Design review of a nanobody against a glycosyl transferase family 3 N-terminal domain-containing protein

The target is a glycosyl transferase family 3 N-terminal domain-containing protein from Gammaproteobacteria.

Target sequence, possibly a single domain: MQDDDIMTGEMLVEAVENQLADGNPIKVKETLMRLVMTGTPREEAIEMIACALSVEVFDVAKNEGEFNLKRYSENLDALPEMPWEADV

Starting nanobody, numbered sequentially rather than by an antibody scheme: QLQLQESGPGLVKPSETLSLTCTVSGGSISNGSYGWGWIRQPPGKGLEWIGHILSLGVKFYNPSLENRVTISVDTSKNQFSLKLSSVTAADTAVYYCARGRLTPNLILLIDVRGQGTLVTVSS

Structure prediction before any mutation:
Amino acid sequence: MQDDDIMTGEMLVEAVENQLADGNPIKVKETLMRLVMTGTPREEAIEMIACALSVEVFDVAKNEGEFNLKRYSENLDALPEMPWEADV
Amino acid sequence: QLQLQESGPGLVKPSETLSLTCTVSGGSISNGSYGWGWIRQPPGKGLEWIGHILSLGVKFYNPSLENRVTISVDTSKNQFSLKLSSVTAADTAVYYCARGRLTPNLILLIDVRGQGTLVTVSS
Repeated sequence: MQDDDIMTGEMLVEAVENQLADGNPIKVKETLMRLVMTGTPREEAIEMIACALSVEVFDVAKNEGEFNLKRYSENLDALPEMPWEADV
Repeated sequence: QLQLQESGPGLVKPSETLSLTCTVSGGSISNGSYGWGWIRQPPGKGLEWIGHILSLGVKFYNPSLENRVTISVDTSKNQFSLKLSSVTAADTAVYYCARGRLTPNLILLIDVRGQGTLVTVSS
């Protein structure tokens, strides 16, 4: 039984905060600034970024995939829209 | 062929920062399929996960270490590092660097581990 107990939203949010503290990838900080400047509260913006991050983390964890920075960056650019969730 | 080697001081004073580096040879730390991390084994206890990083700066830390942990990557040197601040005697342990695959529960299933290095926290 592969456990679908997926990483919690809290752990993903912490991972995003770690990316911001590092400045790596820089797209995360740029996206946060854009979302906040266009009216999204910081906490909500972090949660949106964590949703985009979860796509990559699930792919690595469930499918033996590779973390895909290009896809992550494209999904970050789409925020606050989340086109990847259209086909869950 | 992939090898991991820990380096750093074996003795650290209380309240100071423990600093270790892991040098990766025979493979690239930038491989996006793997996580790279640190575990430790305190005397008389089992292995304890410290934290790990995916090649793109995504970091997961053991909550019990309360943000005392920083893991960093230097891709130009094919190295990653651990800093653990405000150490006490409870941080005395054998520290290992490791590579593995990420599980859905965010743990690292280790497939390559270094030899380990003892770090003693003592006055």

All structures and binding effects described here come from computation, not measurement.

The first design makes P104W in the binder's CDR3. The starting nanobody has no reliable placement on the target, so Pro104 has no assignable contacts. The P104W variant is predicted to lose affinity. It cannot be placed reliably either, which leaves the loss unexplained, and the starting sequence remains the template for further mutation.

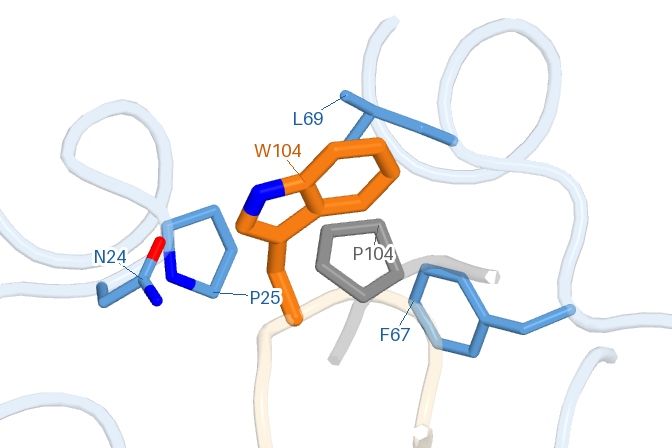
P104W near target Asn24, Pro25, Phe67 and Leu69, with the old binder laid onto the new pose, the old side chain gray, the new one orange and target residues blue. The close-ups each come from a single predicted structure, whose polar contacts are dashed; the text goes by what most predictions agree on, which may be fewer bonds.

The next design pairs S55G in CDR2 with N105G in CDR3, again without known contacts for the old residues. With these mutations, predicted binding improves greatly, and the design becomes the template. The binder now has a defined pose, in which Gly55 grazes target Phe67 and Gly105 grazes target Thr8 and Met11. Removing the side chains may relieve crowding or let the loops bend into place, though neither mutation can be credited alone.

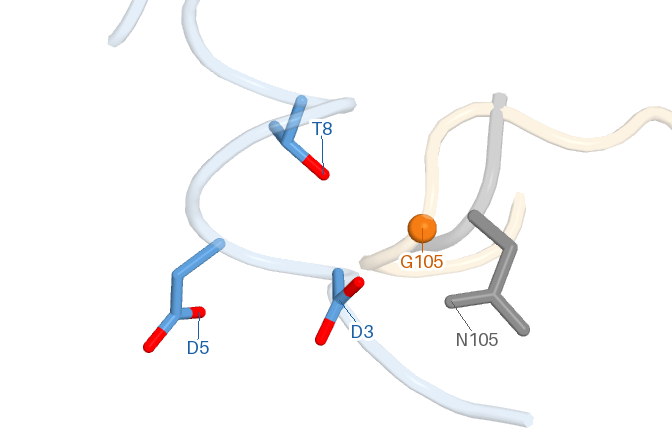
N105G beside target Asp3, Asp5 and Thr8.

G32S changes a CDR1 glycine whose backbone hydrogen-bonds to the backbone of target Phe67. The binder bearing G32S is expected to engage the target less tightly than the template does. Ser32 still hydrogen-bonds to that backbone and also rests against Phe67, so the contacts do not explain the loss. The loop may prefer a shape that glycine adopts more easily.

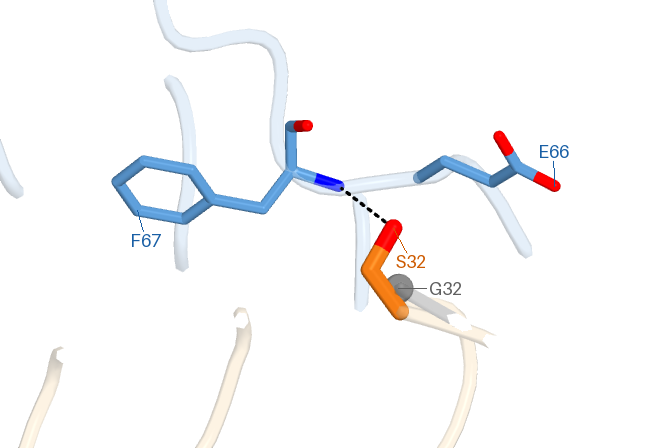
G32S beside target Glu66 and Phe67.

S33N and V58M come together. In CDR1, Ser33 brushes target Val60, Gly65 and Glu66, while Val58 in CDR2 sits against target Leu53 and Phe67. This variant suffers a large loss of predicted affinity. It has no dependable pose, and this design alone cannot say which mutation is responsible.

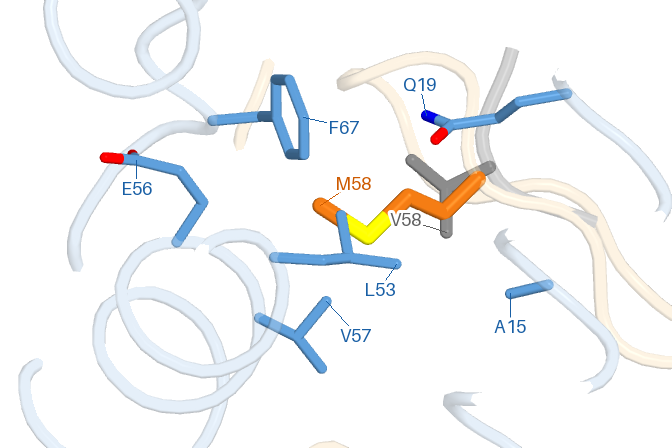
V58M, with the variant laid onto the earlier design's pose, among target Ala15, Gln19, Leu53, Glu56, Val57 and Phe67.

V58M alone replaces the same valine against target Leu53 and Phe67. With V58M, modelled binding weakens sharply. The pose again becomes uncertain, so this mutation is damaging without S33N. A long, flexible methionine probably fits poorly where a compact, branched valine sits, even though both are hydrophobic.

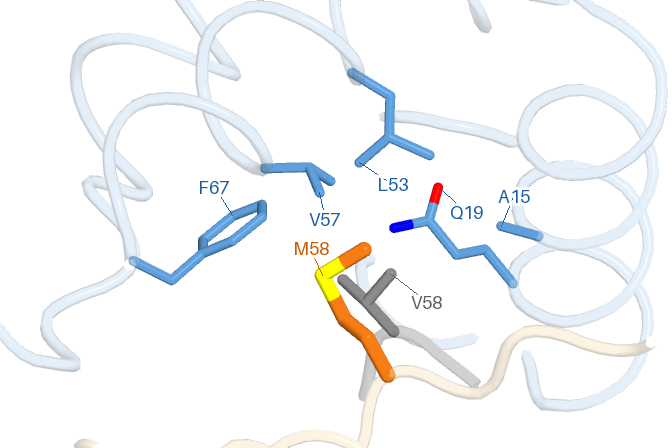
V58M among target Ala15, Gln19, Leu53, Val57 and Phe67.

L56Q puts a polar amide in place of a CDR2 leucine that just reaches target Asn24. The binder bearing L56Q is predicted to hold the target less tightly than the template does. Gln56 makes only glancing contact with target Asn24 and Leu69. It gains no hydrogen bond to the target, so any cost of drawing the amide out of water may go unpaid.

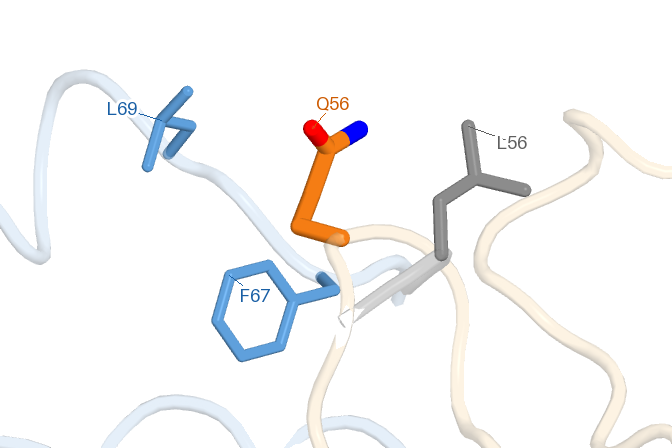
L56Q near target Phe67 and Leu69.

G55I and T103I add isoleucines to CDR2 and CDR3, where Gly55 lightly contacts target Phe67 and Thr103 lightly contacts target Ala61. The double variant is computed to lose much of its affinity. No clear binding mode remains. Restoring bulk at binder position 55 could undo the earlier gain, but its effect cannot be separated from that of T103I.

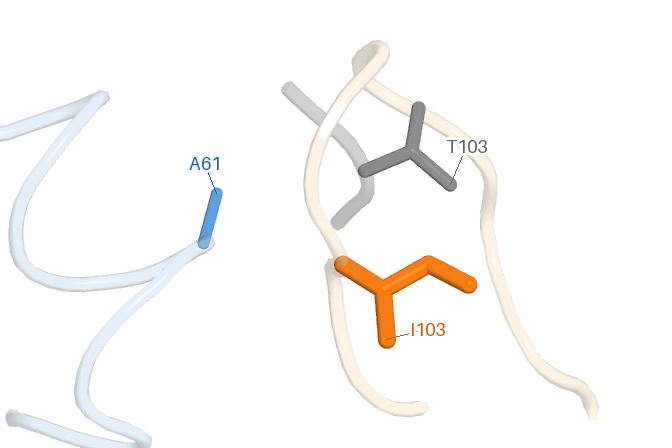
T103I beside target Ala61.

L54F alters a CDR2 leucine lying against a hydrophobic patch of target Val57, Val60 and Phe67. With L54F, predicted binding weakens greatly. The binder can no longer be placed with confidence, which suggests that the rigid aromatic ring is too large for the space.

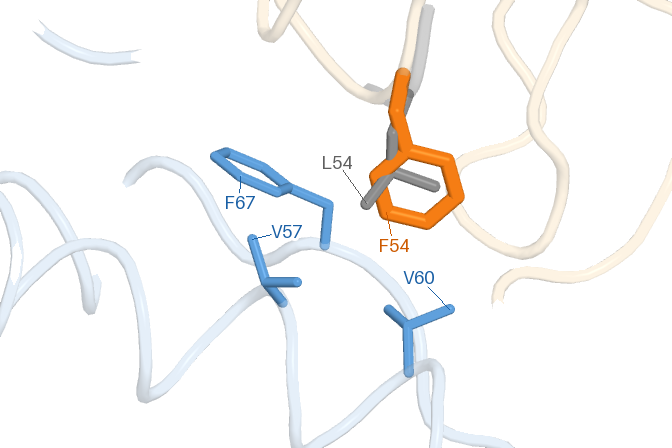
L54F beside target Val57, Val60 and Phe67.

L54I replaces the same leucine, against target Val57, Val60 and Phe67, with its isomer. The binder bearing L54I is expected to engage the target more tightly than the template does, and the mutation is carried forward. Of those partners, Ile54 keeps only target Val57, so added contact is not the explanation. Branching closer to the backbone may steady CDR2 or give its neighbors room.

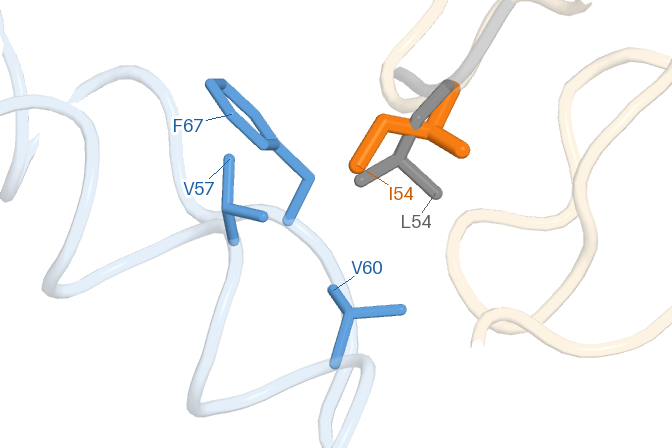
L54I beside target Val57, Val60 and Phe67.

The next design combines Y61L and L106N. Tyr61 in CDR2 leans on target Asn18, and Leu106 in CDR3 nestles among target Thr8, Met11, Leu12 and Phe58. The variant loses a great deal of predicted affinity. Its placement becomes unreliable. A polar asparagine seems ill suited to the largely nonpolar site around binder position 106, although losing the tyrosine ring may also matter.

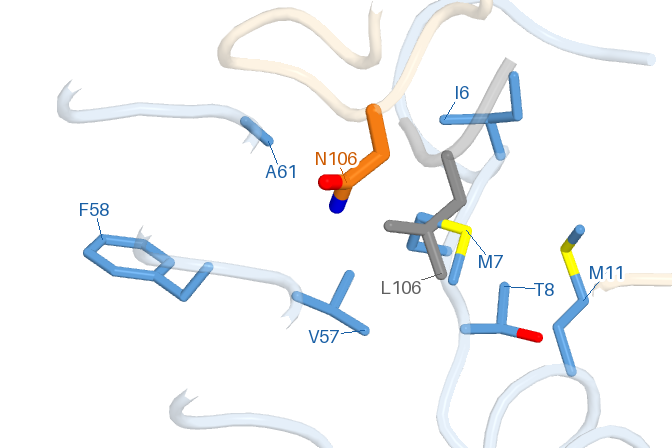
L106N among target Ile6, Met7, Thr8, Met11, Val57, Phe58 and Ala61.

G57V adds a side chain to a CDR2 glycine that only skims target Gln19 and Asn24. With G57V, computed binding improves greatly, and this design becomes the template. Binder Val57 forms a backbone hydrogen bond to target Gln19 and fits against target Pro25 and Phe67, while binder Ile54 loses its packing against target Val57. The valine probably fills an empty hydrophobic space and settles the loop, outweighing that loss.

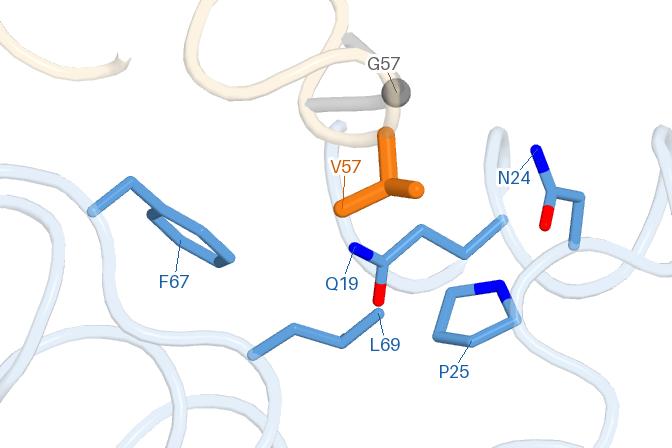
G57V among target Gln19, Asn24, Pro25, Phe67 and Leu69.

L106T shortens the CDR3 leucine, which now contacts target Thr8, Met11, Leu12, Val57 and Phe58. The binder bearing L106T is predicted to engage the target far less tightly than the template does. Thr106 retains only a faint contact with target Val57. The smaller, more polar side chain apparently cannot span this hydrophobic site on the target's helices.

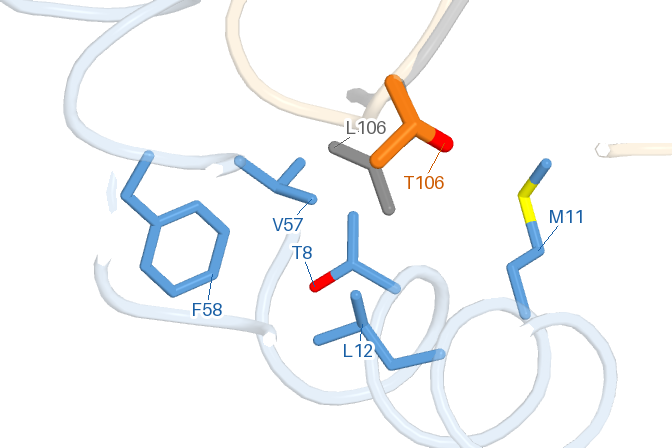
L106T among target Thr8, Met11, Leu12, Val57 and Phe58.

G32V and G105Y replace two binder glycines. Gly32 shares a backbone hydrogen bond with target Phe67, and Gly105 lies at the edge of target Thr8 and Met11. The variant is modelled to lose affinity. Val32 presses against target Glu66 and Phe67 but lacks the hydrogen bond, and Tyr105 meets target Asp4. The missing bond is a plausible cause, but either mutation could contribute.

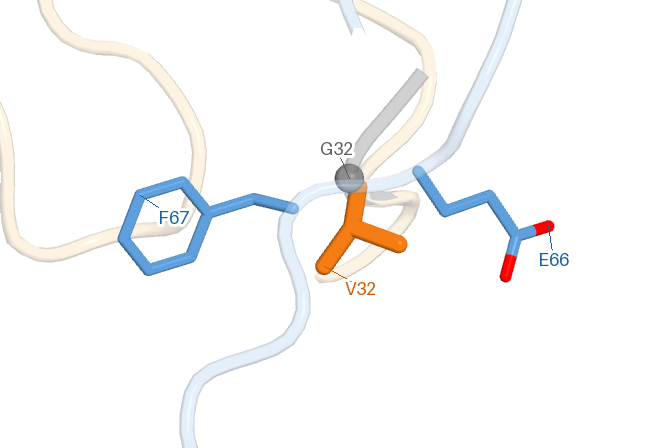
G32V beside target Glu66 and Phe67.

V57Y and V58I enlarge neighboring CDR2 residues. Binder Val57 bonds to target Gln19 and contacts Pro25 and Phe67, while binder Val58 contacts target Leu53, Val57 and Phe67. With this pair, predicted binding weakens. Both positions keep their partners and Tyr57 adds target Asn24 and Leu69, but binder Leu106 loses its packing against target Phe58. The added bulk may shift the nanobody at the expense of CDR3.

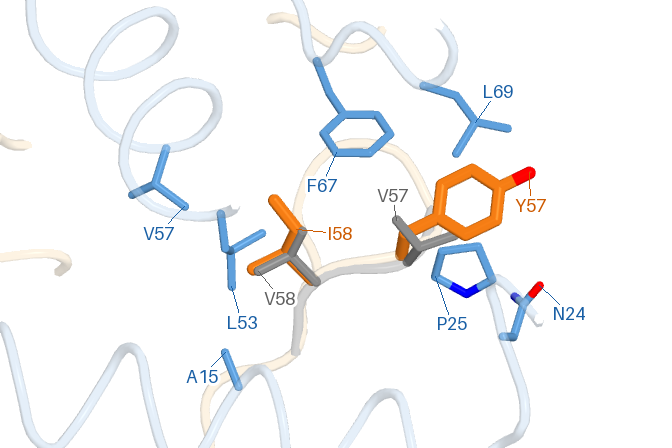
V57Y and V58I among target Ala15, Asn24, Pro25, Leu53, Val57, Phe67 and Leu69.

G32W places tryptophan at the CDR1 glycine that pairs with the backbone of target Phe67. The binder bearing G32W is expected to hold the target far less tightly than the template does. Trp32 keeps the hydrogen bond and lies against target Phe67 and Leu69, so the contacts give no reason for the drop. Strain from any side chain here would fit the serine and valine results too.

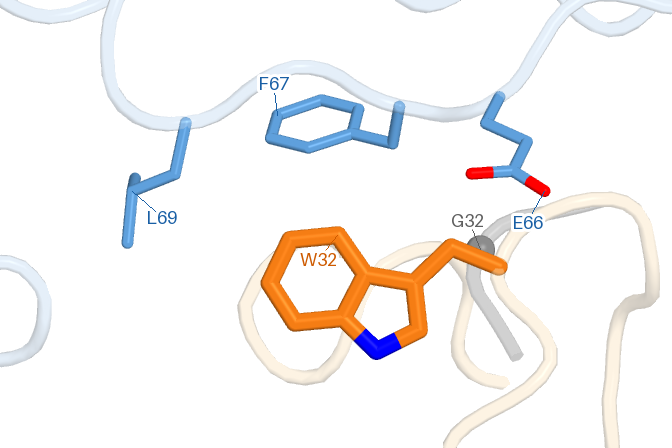
G32W near target Glu66, Phe67 and Leu69.

V58F and L106N change two hydrophobic binder residues. Val58 adjoins target Leu53, Val57 and Phe67, and Leu106 adjoins target Thr8, Met11, Leu12, Val57 and Phe58. The variant shows a steep fall in predicted affinity. It has no trustworthy pose. Crowding at position 58 and lost hydrophobic contact at 106 would both agree with the single mutations, but their shares are unknown.

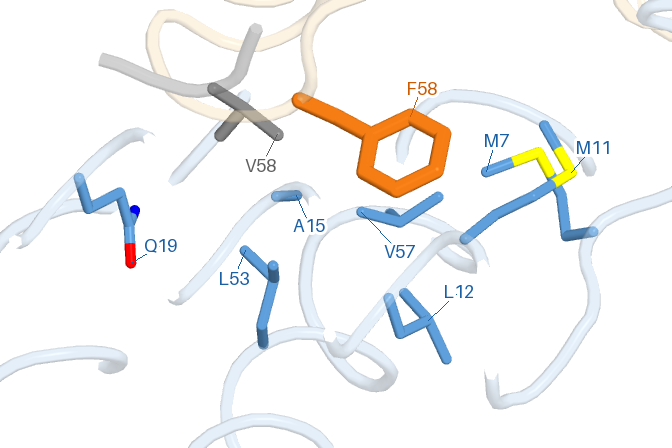
V58F among target Met7, Met11, Leu12, Ala15, Gln19, Leu53 and Val57.

The best design overall carries L54I, S55G, G57V and N105G. Its interface is modelled with confidence, and it is predicted to bind far better than the starting nanobody.

Its sequence is: QLQLQESGPGLVKPSETLSLTCTVSGGSISNGSYGWGWIRQPPGKGLEWIGHIIGLVVKFYNPSLENRVTISVDTSKNQFSLKLSSVTAADTAVYYCARGRLTPGLILLIDVRGQGTLVTVSS

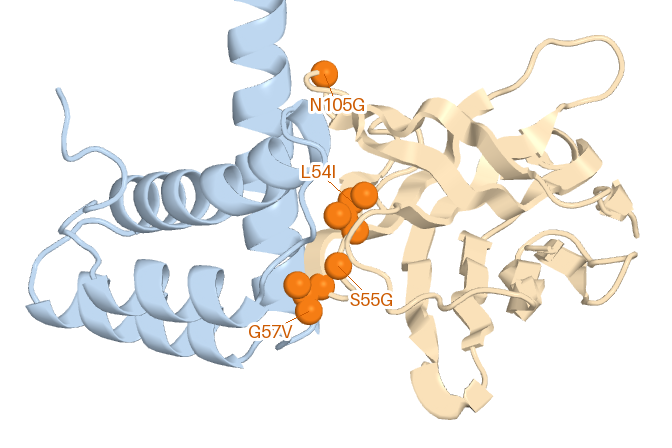
The whole final complex, with the target pale blue, the binder pale orange and the side chains that differ from the start as orange spheres.

Against this target, the predictions favor closely fitted aliphatic side chains. Binder Val57 covers target Pro25 and Phe67 while its backbone bonds to Gln19, and binder Val58 meets target Leu53, Val57 and Phe67. Binder Leu106 fills the site formed by target Thr8, Met11, Leu12, Val57 and Phe58. The predictions also favor isoleucine at binder position 54, glycine at 32 with its backbone bond to target Phe67, and glycines at 55 and 105, whose benefit is seen only as a pair.

In the rest of the modelled interface, binder Lys59 forms a salt bridge with target Asp22 and a backbone hydrogen bond to target Asn18. Binder Phe60 rests on target Met11 and Ala15, Tyr61 on target Asn18, Leu102 on target Val60 and Ala61, and Pro104 on target Lys62. None is mutated alone in this pose, so their best side chains remain open.

The predictions disfavor side chains at binder position 32, phenylalanine at 54, glutamine at 56, methionine at 58 and small polar residues at 106. Extra contact from a larger residue does not by itself mean tighter predicted binding.